The target was the ankyrin repeat and SOCS box protein 11-like protein from Amniota, or possibly one domain of it.

Target sequence: ANVNMGKRLDTPLHAAARKSSVEVVVLLTDYGANLKSRNAEFKCALDLAIPNSKVEQALLLREGPANLAQLCRLCIRKHLGRSCLYAVPKLHLPEPLENFLLYR

Starting minibinder: HPIGSMPIEERREIVHDYLERARRRIERARAAGGSSAAAAEIARLAADIEMLEQLYLILTKIIEFLRQ

Backbone model:
Amino acid sequence: ANVNMGKRLDTPLHAAARKSSVEVVVLLTDYGANLKSRNAEFKCALDLAIPNSKVEQALLLREGPANLAQLCRLCIRKHLGRSCLYAVPKLHLPEPLENFLLYR
Amino acid sequence: HPIGSMPIEERREIVHDYLERARRRIERARAAGGSSAAAAEIARLAADIEMLEQLYLILTKIIEFLRQ
């Protein structure tokens, strides 16, 4: 049997992350690819993803959409800048969503 | 490539893609059967879909606000 003792290789998920192949990452994670596998550099696929890239977000979503929600909030607040406190109420969002955006 | 500077329209497209993926998963779970495990998965996916729909709405309103 191949035991791979003392050697760690890139998985298909690592390769997809290196190539920024979002569609392949989505496919592999849909079919249960192990997000925690580490390669010879002791890195998981998420470690190989470019920060704030689509492939990073695909990998983070496999832990649930809460991470995507946090990224969305950060993105929204960055685009609104100092105006966030004044702009968000003007959107007339349901109170839970307004509270979410304002960290309340 | 600036960290955290992804265009907000691109962020909304990502949310849309995940929403469509979650919708396909919930349809597969519904088709697979009526076990208590399947019911729990359907409920989790329904909650995920609701959150993703809310994110899409928020992003749309923010995009509209920024274009004014």

All structures and changes in binding described here were computed, and none was measured.

The mutation L55S was predicted to be deleterious. In the starting design, L55 on the binder's second helix lay against A69 and C72 of the target. With serine there, the model could not place the binder with confidence. Serine is short and polar, so it probably left a gap over a surface suited to a hydrocarbon side chain. The starting sequence remained the working design.

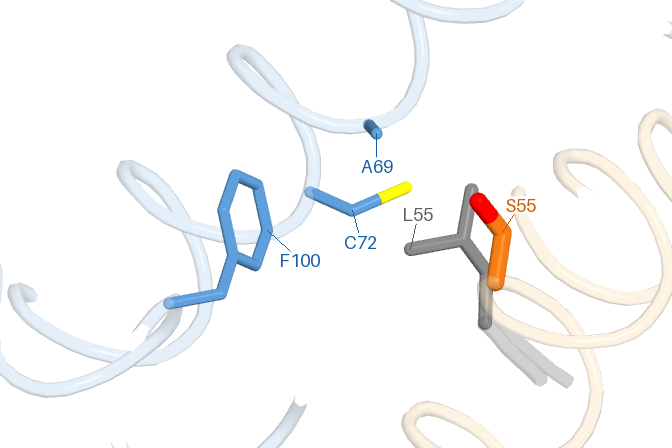
Close-up of L55S with target residues A69, C72 and F100, showing the old side chain in gray, the new one in orange and the target's residues in blue. Each close-up shows one of several predicted models, with close polar atoms joined by dashes; the text counts only contacts that most of the models share.

The double mutant S5A/L59A was computed to be strongly unfavorable. Binder S5, in the N-terminal loop, had only grazed target K78, whereas L59 on the second helix had rested on target I76. The mutant had no reliable bound structure. Removing most of a leucine from a hydrophobic contact seemed the likelier cause, although the two mutations were not separated.

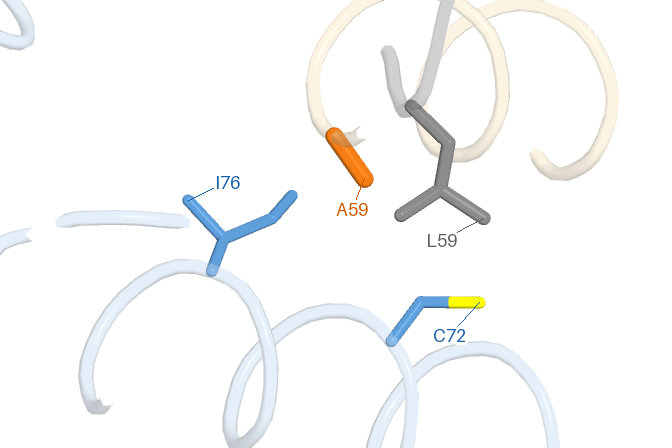
Close-up of L59A with target residues C72 and I76.

M6Y was predicted to be neutral and was not adopted. This loop methionine of the binder had brushed the target around N52, S53, K54, Q57, C75 and H79, and the tyrosine found no consistent partner. Those light contacts apparently contributed little.

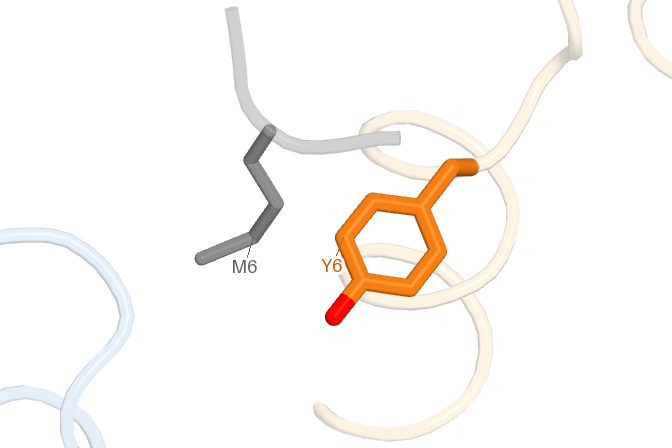
Close-up of M6Y, with the old binder laid onto the new pose and no target residue near enough to be drawn.

R11E/R25L, both on the binder's first helix, left predicted binding about the same. R11 had formed a hydrogen bond to target Q57 and lain against C72, and glutamate kept only the C72 contact. R25 had sat near the like-charged target R62, while leucine merely skimmed target D30. Either both arginines mattered little, or relief of the repulsion offset the lost hydrogen bond. The working design was unchanged.

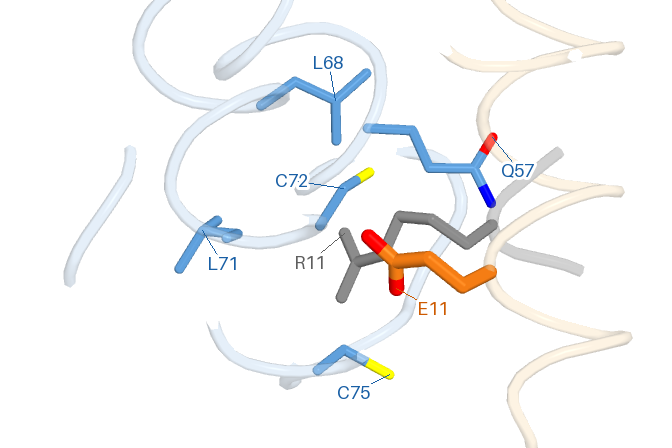
Close-up of R11E with target residues Q57, L68, L71, C72 and C75.

With I14Q, the binder was about as likely to bind as before, by the model. The isoleucine on the first helix had leaned on target Q57, and the glutamine made only glancing contact with target L68. Elsewhere, binder L52 gained a contact with L68 and binder F65 lost one with target L91. Position 14 thus seemed able to accept a polar residue, though the mutation was not kept.

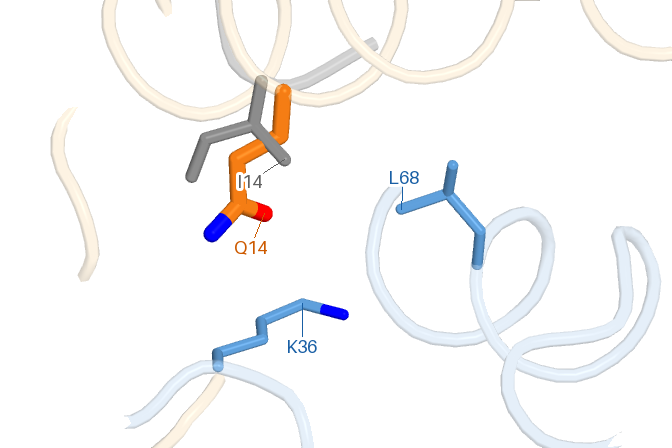
Close-up of I14Q with target residues K36 and L68, the old binder laid onto the new pose.

I8V/V15A was computed to be unfavorable. Both mutations shortened nonpolar side chains on the binder's first helix: I8 had fitted against target I76 and H79, and V15 had lightly touched target L68 and C72. The model gave no dependable placement for the mutant. Thinner hydrophobic coverage of the target was a plausible cause, but the loss could not be assigned to either position.

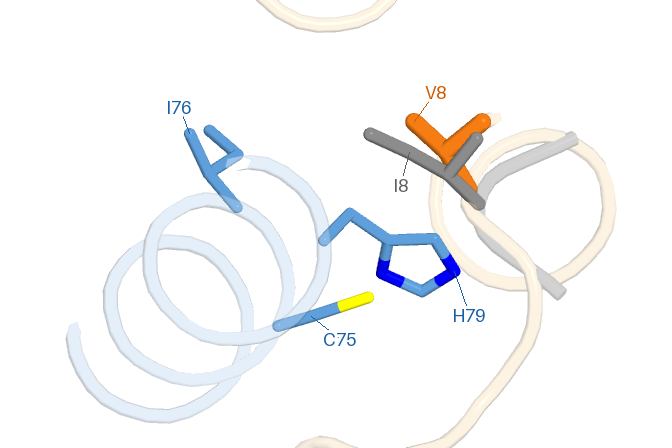
Close-up of I8V with target residues C75, I76 and H79, the mutant laid onto the earlier design's pose.

L59V made no appreciable difference to predicted binding and was set aside. Where the binder's leucine had met target I76, valine met C72, one turn away on the same target helix. Set beside S5A/L59A, this suggested that position 59 could use a smaller branched side chain, whereas alanine might be too short to reach the target usefully.

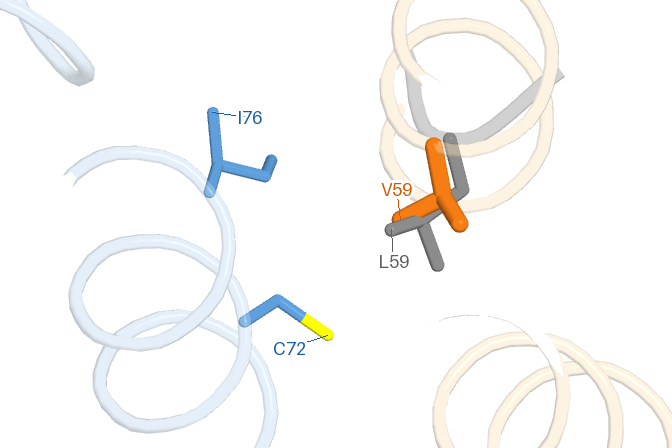
Close-up of L59V with target residues C72 and I76.

The single mutation V15S was predicted to be severely deleterious. The binder's valine had been only at the edge of contact with target L68 and C72, yet the serine mutant could not be positioned confidently. Such light contacts did not explain so large an effect. Valine may have helped seal the hydrophobic interface or support the binder's own helices, roles that a small hydroxyl-bearing residue would fill poorly. The result also made V15A a credible contributor to the outcome of I8V/V15A.

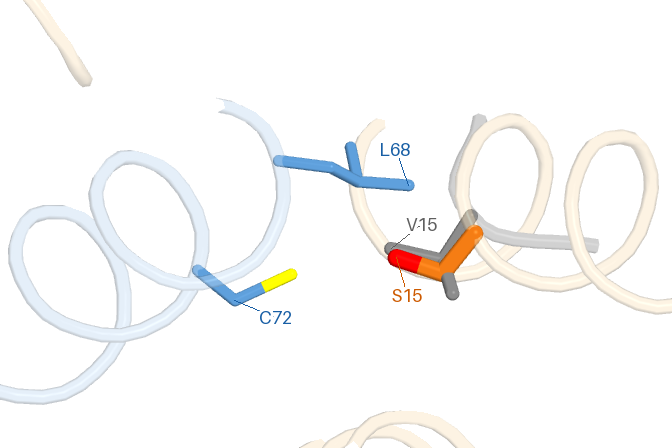
Close-up of V15S with target residues L68 and C72.

For I3V/R25K, the computed effect was neutral, and the working design stayed as it was. I3 in the binder's loop had just reached target N52, and neither new residue held a persistent contact. Lysine kept the positive charge at binder position 25 but no longer sat close to target R62. The absence of any gain suggested that this repulsion had been minor.

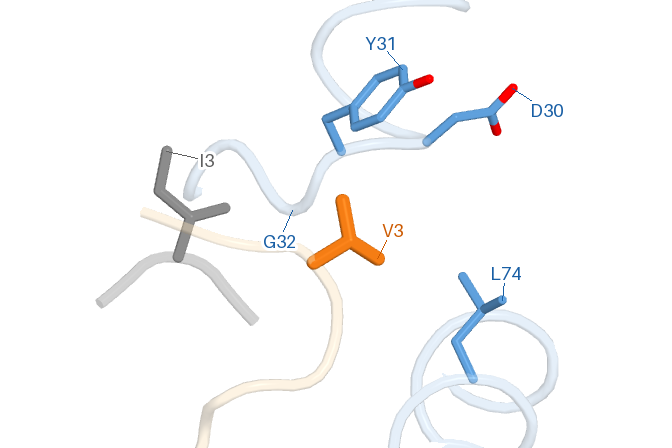
Close-up of I3V with target residues D30, Y31, G32 and L74, the old binder laid onto the new pose.

R11Q/R21Q was also predicted to be neutral and was not carried forward. Glutamine at binder position 11 gave up the hydrogen bond to target Q57 but lay along C72 and C75. R21, on the first helix, had touched target V26 and formed a salt bridge with D30, while sitting near R62. Its replacement only grazed L61 and R62, and binder H1 picked up a contact with target L71. The lost polar pairs were probably worth little, as is common for exposed interactions that compete with water.

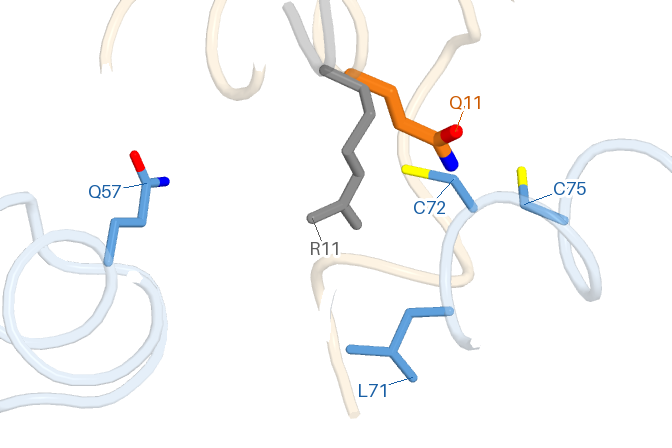
Close-up of R11Q with target residues Q57, L71, C72 and C75.

I58A was computed to be favorable, and it became the working design. The isoleucine on the binder's second helix had pressed against target L93, L97 and L101, of which alanine retained only L93. Its neighbors, however, rearranged. Binder L52 reached target L68, L55 reached L97 as Q54 let go of it, and K61 formed a hydrogen bond to the backbone of target L91. The isoleucine may have been too bulky, so that trimming it let the helix settle more closely. A side chain with many hydrophobic neighbors is not necessarily one that fits them well.

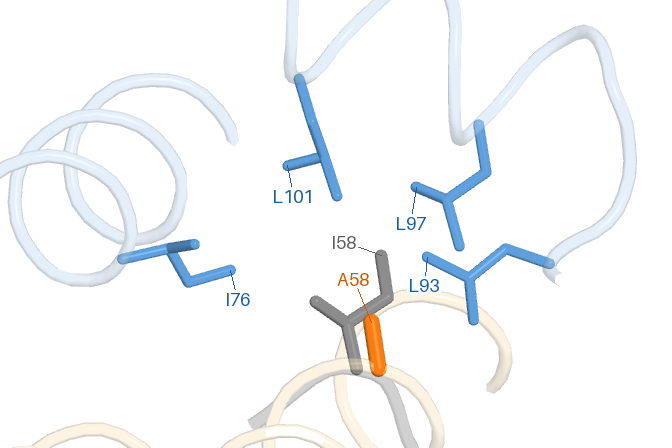
Close-up of I58A with target residues I76, L93, L97 and L101.

H1F/R11I made the binder less likely to bind, by the model. Neither histidine nor phenylalanine at the binder's N-terminus held a steady contact. Isoleucine at position 11 lost the hydrogen bond to target Q57, kept C72 and C75, and added L71. The binder shifted, and its I3 also came against L71. Glutamate and glutamine had lost the same hydrogen bond in neutral mutants, so that loss alone was a poor explanation. A rigid β-branched residue may have suited the site less than a long flexible one, but H1F could not be ruled out.

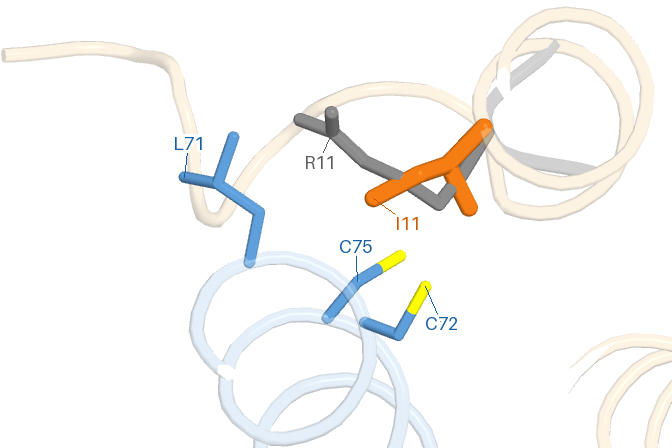
Close-up of R11I with target residues L71, C72 and C75, the old binder laid onto the new pose.

The predicted effect of R21N was negligible, and it was not retained. In the working design, the only notable feature of binder R21 was its proximity to target R62. Asparagine removed that pairing of like charges and made no lasting contact, while the binder shifted and its K61 parted from target L93. As with R21Q, the position appeared to be peripheral.

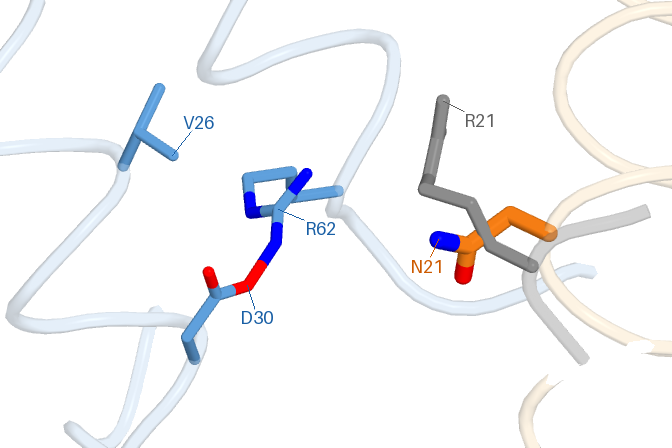
Close-up of R21N with target residues V26, D30 and R62.

L52F/I62V, both on the binder's second helix, was predicted to be beneficial and joined I58A in the working design. Phenylalanine kept the leucine's contacts with target P65 and L68 and extended to A69. Valine stayed on target I76 and L80 but no longer reached L91. Binder L55 regained contact with target C72, and binder M51 moved off P65. An aromatic ring can cover a proline and its nonpolar neighbors broadly, and the smaller valine may have eased the fit farther along the helix. How the gain was shared between them was unresolved.

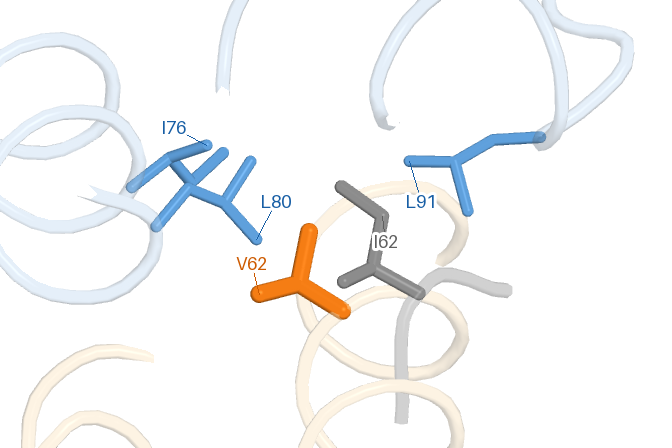
Close-up of I62V with target residues I76, L80 and L91.

I8G/I14V was far less likely to bind, by the model. Binder I8 had been seated on target C75 and H79, which glycine scarcely reached, although the adjacent P7 moved onto H79. Position 14 only skimmed target L68, whether as isoleucine or valine. Since that position had already tolerated glutamine, I8G was the likelier cause. Glycine both removes the nonpolar side chain and tends to destabilize a helix.

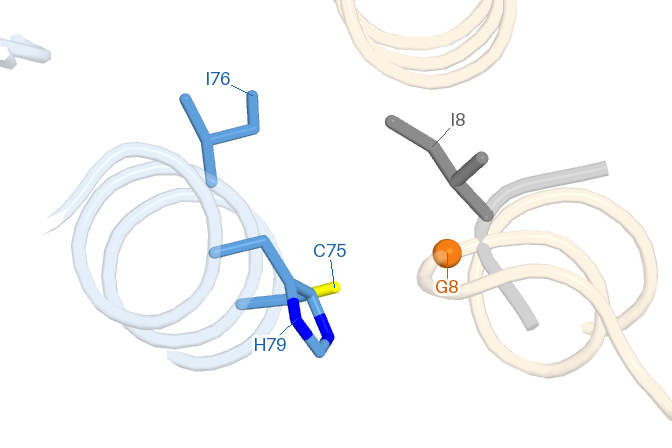
Close-up of I8G with target residues C75, I76 and H79.

D48S/L59A was computed to be highly unfavorable. On the binder's second helix, D48 had lain against target P65 and L59 against I76, and the mutant yielded no trustworthy complex. L59A had now appeared in two severely deleterious mutants with different partners. This strengthened the inference that position 59 needed more than a methyl group, though it left the effect of D48S unknown.

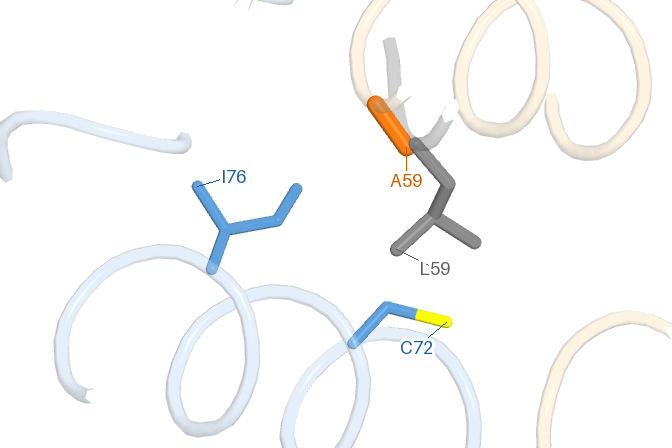
Close-up of L59A with target residues C72 and I76, the mutant laid onto the earlier design's pose.

H1S/Y18I was predicted to be beneficial, and both mutations entered the working design. Binder position 1 had no stable contact before or after. On the first helix, Y18 had been touching target L68, whereas isoleucine engaged Q57 and L61 as well. Binder I8 regained target I76, M51 returned to P65, and F52 reached L61. In exchange, M51 and F52 left target A69, and L55 left L97. A compact aliphatic residue may have nestled between the target's leucines better than tyrosine. The contacts pointed to Y18I, but it was not tested alone.

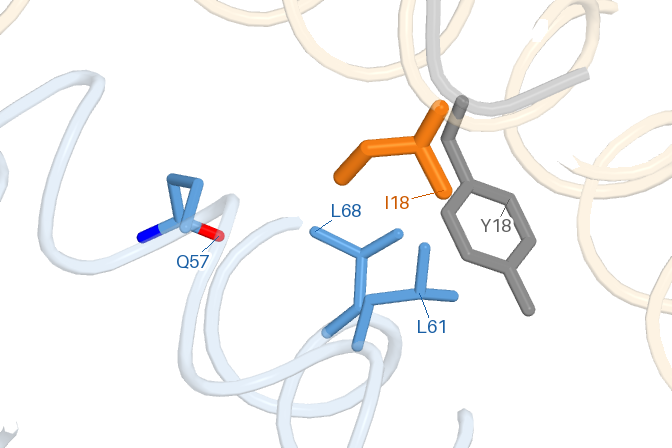
Close-up of Y18I with target residues Q57, L61 and L68, the old binder laid onto the new pose.

The computed effect of G4P/I8P was strongly unfavorable, and the mutant was discarded. G4 in the binder's loop had been in marginal contact with target N52. I8 had lain against target C75, I76 and H79, with its backbone hydrogen-bonded to H79. No confident placement emerged with the prolines. Proline lacks both an amide hydrogen and the reach of isoleucine, so it may have disrupted both kinds of contact, while G4P may also have constrained the loop.

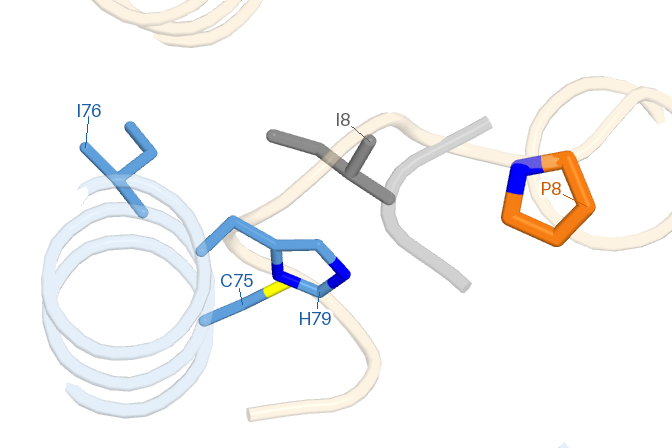
Close-up of I8P with target residues C75, I76 and H79, the mutant laid onto the earlier design's pose.

The best design overall was H1S/Y18I/L52F/I58A/I62V. It was far more likely to bind than the starting design, by the model, and its interface was predicted with confidence.

Final sequence: SPIGSMPIEERREIVHDILERARRRIERARAAGGSSAAAAEIARLAADIEMFEQLYLALTKVIEFLRQ

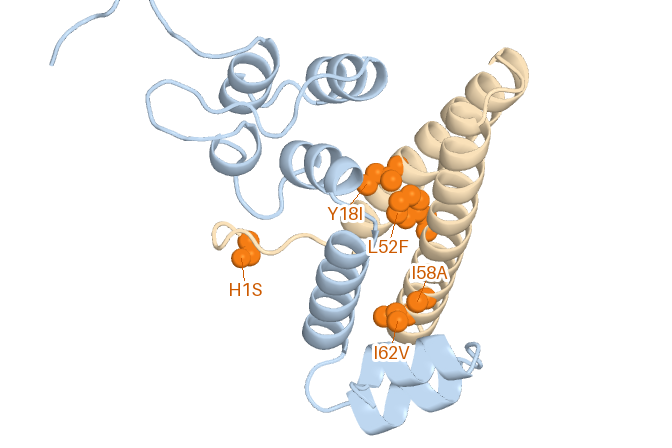
The whole final complex, with the target in pale blue, the binder in pale orange and the side chains that differ from the start as orange spheres.

The predictions favored a well-fitted nonpolar face across the target helix running from P65 to L80 and the leucines flanking it. On the binder's first helix, this meant isoleucine at position 8 against target C75, I76 and H79, valine at 15 beside L68, and probably isoleucine at 18 against Q57, L61 and L68. On the second helix, it meant leucine at 55 over target L68, A69 and C72, leucine or valine at 59 near I76 and C72, and a small alanine at 58 facing L93 and L97. Phenylalanine at 52, on target L61, P65 and L68, was favored together with valine at 62, on I76 and L80. Binder F65 covered target L80, A87 and L91 but was never varied.

The predictions argued against serine at binder positions 15 and 55 and against the bulk of isoleucine at 58. Less directly, they disfavored alanine at 59, valine, glycine or proline at 8, and perhaps isoleucine at 11. Positions 6, 14, 21 and 25 tolerated the substitutions tried, and changing the charges near target D30 and R62 brought no predicted gain. Computed binding to this target appeared to depend more on the size and shape of nonpolar side chains than on polar pairs at the rim.